User: The target is UPF0102 protein SAMN05421580_107168, from Paracoccaceae.

Target sequence: MGNDRRSTRGRMAHHAGLAAEAQVAQHYERAGFSILATRWRGQYGGEIDLIISRDGVVVFVEVKHSATHASAAEHLLPKQLNRIALSAEEFVAARPELAATDMRLDLALVDQRGVIEIVENAHIFG

Starting minibinder: SKEDEEEENMLIFLRIHRKTAKVAKQVRKNVAEARKDGKVKAGGKEYTIEELMKILKSAESEFEKIKANLKKLSQAELKAKLEKVQKTLKELQ

The predicted pose of the binder on its target:
């Protein structure tokens, strides 16, 4: 068996990302949201980490996990936002029951200690 | 890039289509509430149920035509076509 620290680090980073997404999902569930989808991608857009709903609002959540909240926020690029927005529109378009729902994008910043900070309405759906 | 333009056009299309779906839902709600006399007020005018449903169906047909030609339309052409459909539905508000 090879001693490959890069392979171990990759598995640890993957599990940390999944843990952060699960923590964020649980955070929203305690606030009364229902989970509609995780790691969902439309035909044209990018991957959305978490899709949730409550009281006529569908919230698309991007989860960023880094050493600090500021460092996590630096990873959200305008082009990534556009691709997320495209997938969000595709998600709603495919679901007639959501045709008139309000859409919101939240940024969930998770630091090294697992502390969650939510930036609500991090993007405006025009 | 060409891919960026196509993605942006699809986003514009889906956004506008979603906004008109909100108008369509309100119209259908008004139709359900007006069953007694068969007339519905929309945008300060009075319509029959048949007239409103024809308008909604025509708008959806136009959206389908626009979607089918997205790759052939410039952004300006796309916005012009979408604005025409939006105007028709906005008059029902």

Advisor: All structures and binding effects discussed here are predicted by computation, not measured.

User: What happens with E to S at position 7 and L to Q at position 14, in the binder's first helix?

Advisor: This mutant is predicted to impair binding severely. Originally, E7 forms a salt bridge with target R83 and touches L86, while binder L14 rests against target E89 and E90. The mutant cannot be placed reliably, perhaps because it loses both a charge pair and a nonpolar contact.

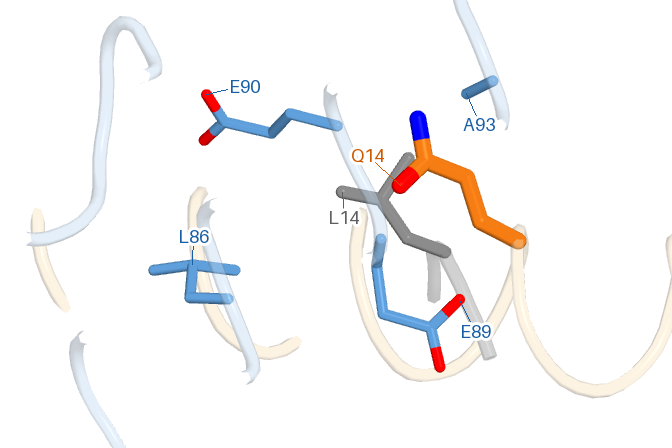
L to Q at position 14, with the old side chain gray, the new one orange, and target L86, E89, E90 and A93 blue. Throughout, dashed lines are the polar contacts of just the one model drawn; the text goes by what most predictions agree on, which may be fewer bonds.

User: And R to Q at position 18 with K to H at position 22?

Advisor: The calculation strongly disfavors it. Further along that helix, R18 and K22 pair with target E89 and D102 and touch M103 and A100, respectively. No dependable arrangement emerges for the mutant, whose shorter, largely neutral replacements probably suit those acids poorly.

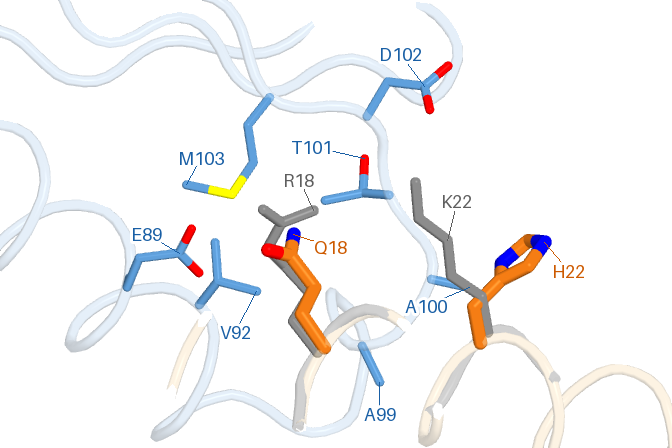
R to Q at position 18 and K to H at position 22, overlaid on the incumbent's pose near target E89, D102 and M103.

User: What about D to Q at position 4 and M to S at position 10?

Advisor: It comes out far behind in the prediction. D4 pairs with target K79, and binder M10 lies against target Y44 and L86. Glutamine lacks the charge and serine the reach, but the mutant's placement is too uncertain to show new contacts.

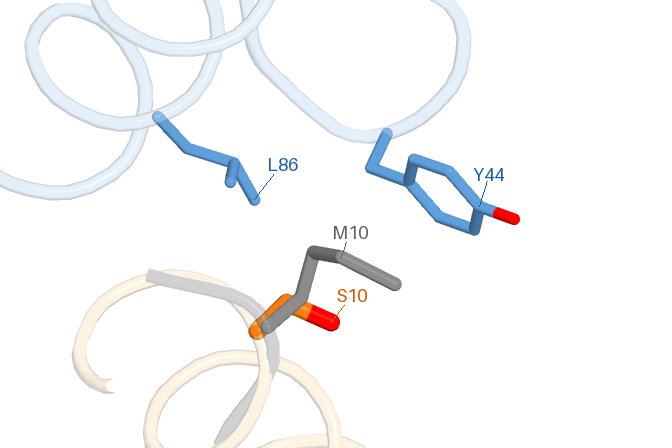
M to S at position 10, superimposed on the incumbent's pose beside target Y44 and L86.

User: How do E to D at position 7 and A to S at position 21 fare?

Advisor: The modelled interaction gets much weaker, with no trustworthy geometry. Aspartate keeps the charge of E7 but may fall short of target R83. Serine adds polarity where binder A21 meets the nonpolar target A99. Either could be responsible.

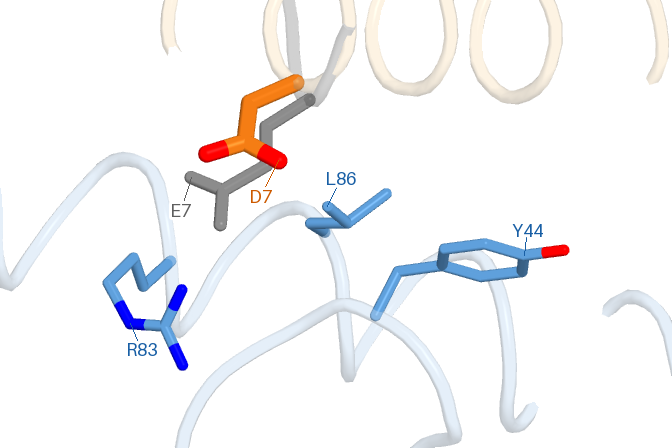
E to D at position 7, laid over the incumbent's pose near target Y44, R83 and L86.

User: Suppose L to Q at position 14 comes with R to N at position 15?

Advisor: That mutant is far inferior by the score. The incumbent's L14 contacts target E89 and E90, and its R15 touches target G126; the replacements cannot be located with confidence. Both mutants carrying Q14 suffer, which suggests leucine matters without isolating it.

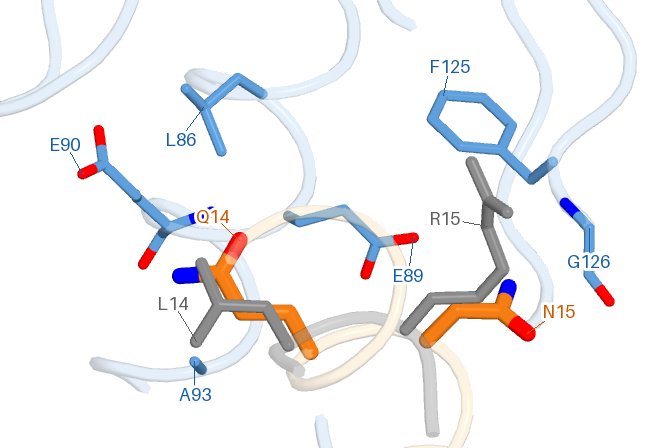
L to Q at position 14 and R to N at position 15, with target E89, E90 and G126.

User: What do L to H at position 11 and A to N at position 21 do?

Advisor: They are predicted to impair binding. H11 retains leucine's contacts with target A85 and L86, but binder N21 only grazes target A99, and binder K19 loses its hydrogen bond to the backbone of target G126. More polar side chains may fit these nonpolar spots less well.

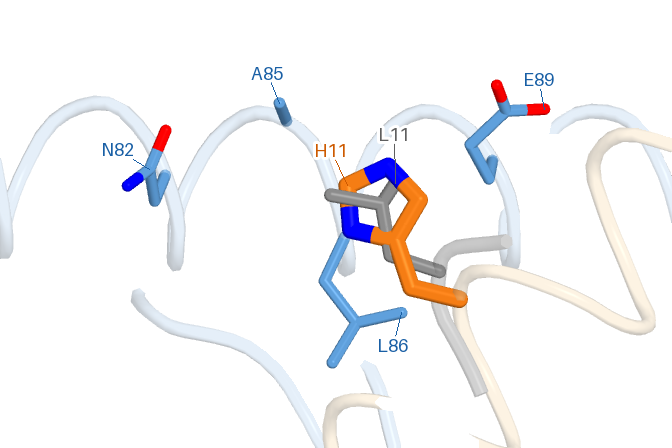
L to H at position 11, among target N82, A85, L86 and E89.

User: And E to H at position 7 plus L to M at position 14?

Advisor: The prediction puts this far behind the incumbent, leaving its contacts unresolved. Histidine removes the negative charge facing target R83. Methionine stays nonpolar but lacks the branched shape leucine presents to target E89 and E90; its separate effect is unknown.

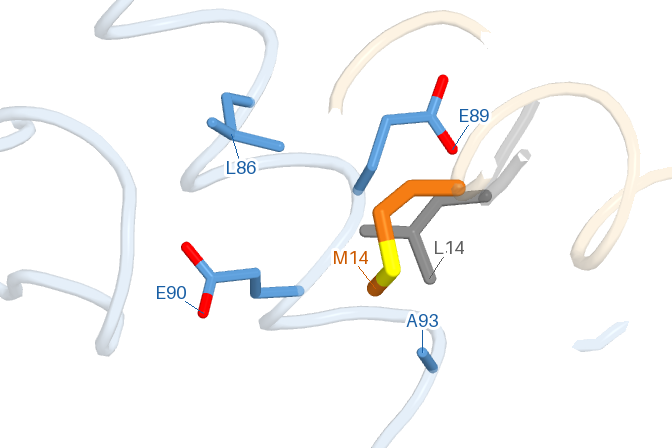
L to M at position 14, beside target L86, E89, E90 and A93.

User: How about L to Q at position 11 and K to Y at position 22?

Advisor: This pair is heavily disfavored by the calculation, and no clear binding mode appears. Glutamine puts an amide where leucine covered target A85 and L86, while tyrosine cannot reproduce lysine's salt bridge to target D102. Both plausibly contribute.

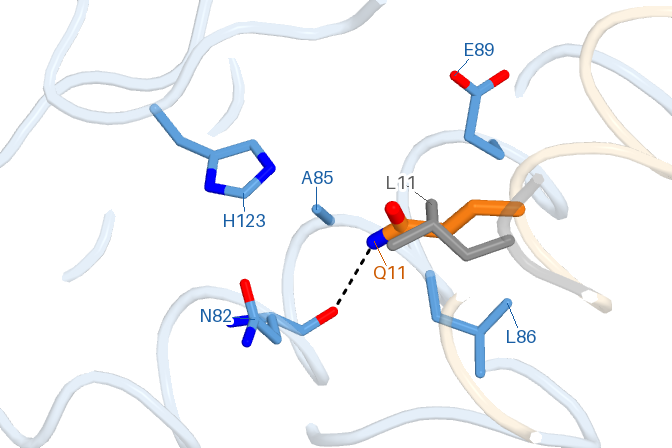
L to Q at position 11, near target N82, A85 and L86.

User: What follows from L to V at position 11 and R to Y at position 18?

Advisor: Predicted binding is greatly impaired. Valine may be too short to reach target A85 and L86 as leucine does, and tyrosine lacks arginine's charge for target E89. There is no reliable mutant complex to check either idea against.

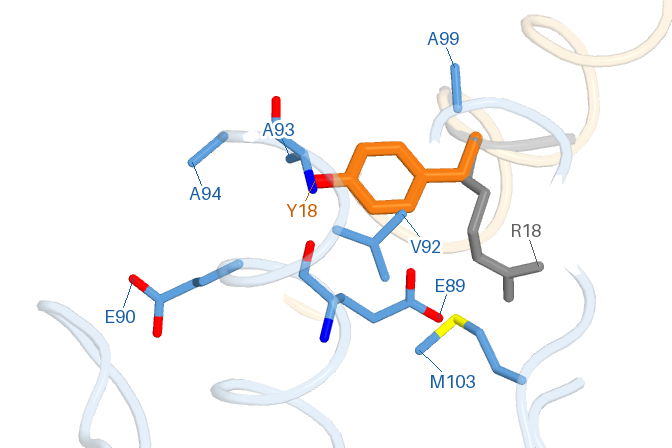
R to Y at position 18, overlaid on the incumbent's pose near target E89, V92 and M103.

User: What about M to K at position 10 with R to Q at position 15?

Advisor: It is about level by the score, so the starting design remains the incumbent. K10 touches target Y44 and L86 as methionine does, presumably through its long hydrocarbon stem. Binder Q15 keeps arginine's contact with target G126 and adds one with E89.

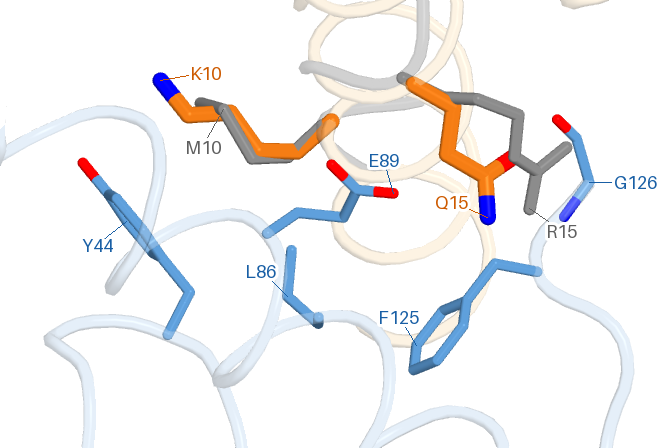
M to K at position 10 and R to Q at position 15, with target Y44, L86, E89 and G126.

User: What is the effect of D to W at position 4 and K to V at position 22?

Advisor: The modelled interaction gets far weaker. In the incumbent, D4 and K22 form salt bridges with target K79 and D102, and the lysine also rests against target A100. Neither tryptophan nor valine carries a charge, which may be why the mutant finds no well-defined place on the target.

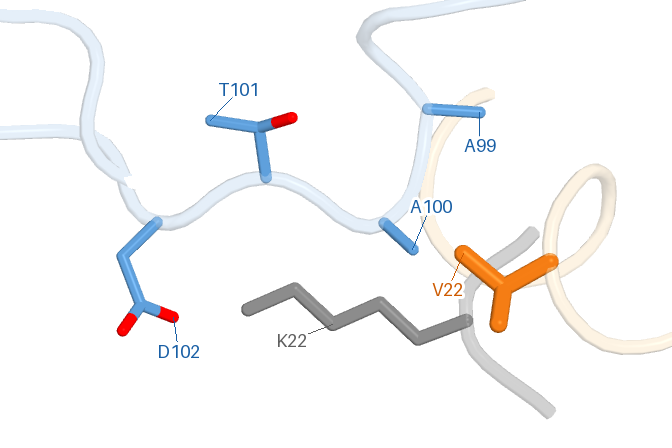
K to V at position 22, near target A99, A100, T101 and D102.

User: And H to R at position 17 with K to Q at position 81?

Advisor: This mutant comes out ahead in the prediction and becomes the incumbent. Neither position 17, in the first helix, nor 81, in the third, holds a steady target contact before or after. Binder A21 newly touches target A100, but the contacts do not clearly explain the gain.

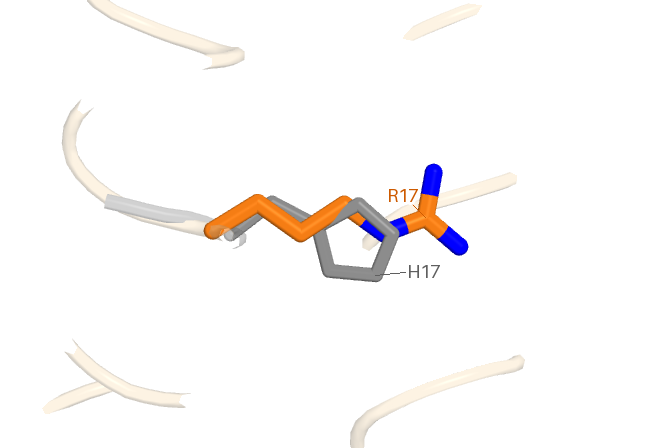
H to R at position 17, with no target residue near enough to draw.

User: How do E to M at position 8 and T to V at position 20 fare?

Advisor: The modelled interaction gets stronger, and both first-helix mutations are carried forward. E8 has no lasting partner, whereas M8 lies against target N82. Position 20 makes no stable target contact either way. The added packing may help, though valine's share cannot be separated.

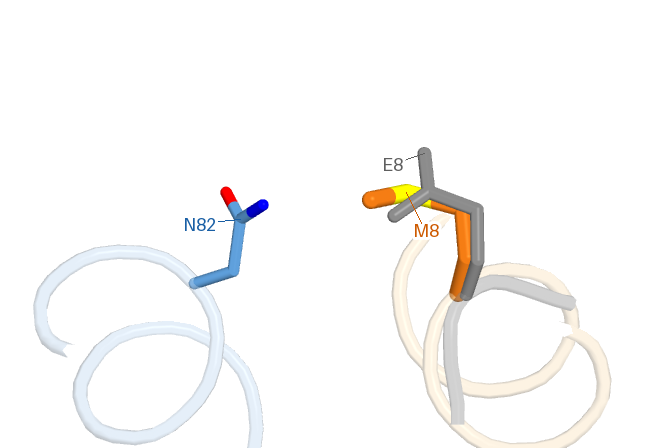
E to M at position 8, beside target N82.

User: What happens with D to I at position 4 and K to W at position 25?

Advisor: The calculation disfavors it, so the incumbent stays. I4 gives up aspartate's salt bridge to target K79, while binder W25 touches target A99 as well as lysine's partner, A100. Binder R18 gains packing against target E89 but loses a hydrogen bond to the T101 backbone, and binder A21 leaves target A100. The losses seem to outweigh the extra packing.

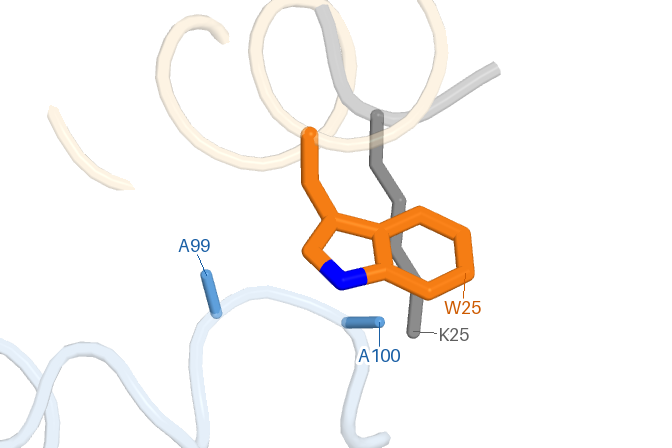
K to W at position 25, next to target A99 and A100.

User: And R to M at position 15 with K to M at position 19?

Advisor: These are predicted to improve binding, and both join the incumbent. Position 15 trades target G126 for E89, while binder M19 settles against G126, which lysine only brushes in the previous incumbent. Binder R17 now contacts target A93 and A99 and hydrogen bonds to the A99 backbone. The methionines may let the helix seat more snugly, though neither is tested alone.

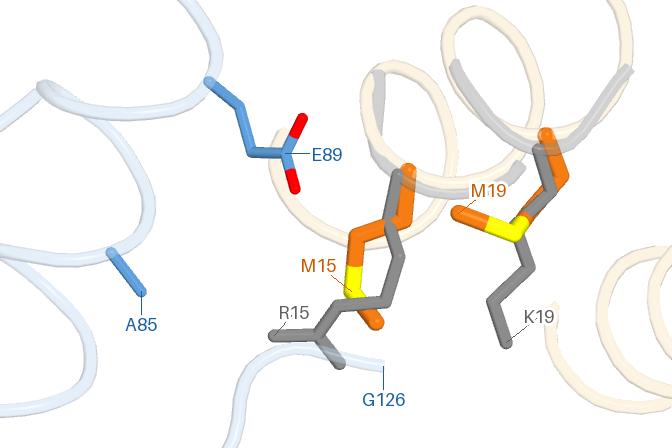
R to M at position 15 and K to M at position 19, with target A85, E89 and G126.

User: What about M to Q at position 10 and R to D at position 17?

Advisor: The mutant is far inferior by the score, and its position on the target is uncertain. Glutamine may cover target Y44 and L86 less well than methionine or lysine's stem. Aspartate reverses arginine's charge and is probably too short to reach target A93 and A99.

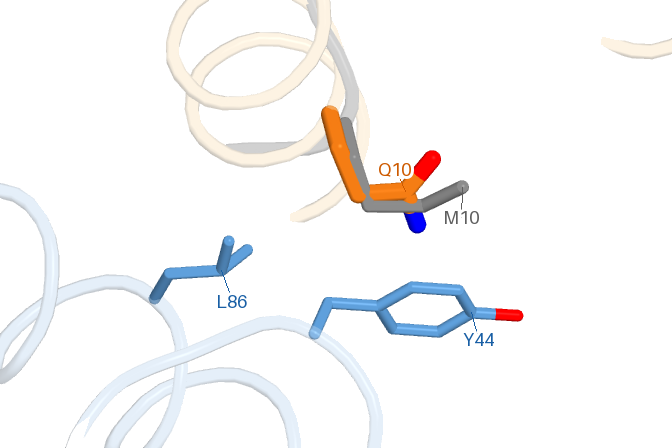
M to Q at position 10, beside target Y44 and L86.

User: Which design is best overall, and what does this target want?

Advisor: The last incumbent, far ahead of the start in the prediction, carries M8, M15, R17, M19, V20 and Q81.

Final design: SKEDEEEMNMLIFLMIRRMVAKVAKQVRKNVAEARKDGKVKAGGKEYTIEELMKILKSAESEFEKIKANLKKLSQAELKAQLEKVQKTLKELQ

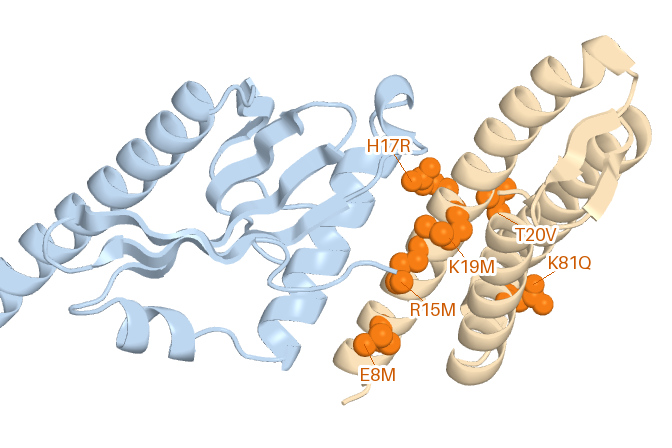
The final complex, with the target pale blue, the binder pale orange, and side chains differing from the start as orange spheres.

The predictions favor one binder helix combining nonpolar packing with matched charges. Its acidic D4 and E7 face target K79 and R83, while its basic R18 and K22 face target E89 and D102. Between them, leucines at 11 and 14 cover the target helix from A85 to E90, and position 10 appears to need a long hydrocarbon stretch for target Y44 and L86. The favored combinations also put methionine at 8, 15 and 19 and arginine at 17, retaining a small alanine at 21 and lysine at 25 beside target A100.

The calculations argue against removing the salt bridges, shortening positions 7, 10 or 11, making 11, 14 or 21 polar, or placing an acid at 17. Because the mutations all come in pairs, each single-position preference remains an inference.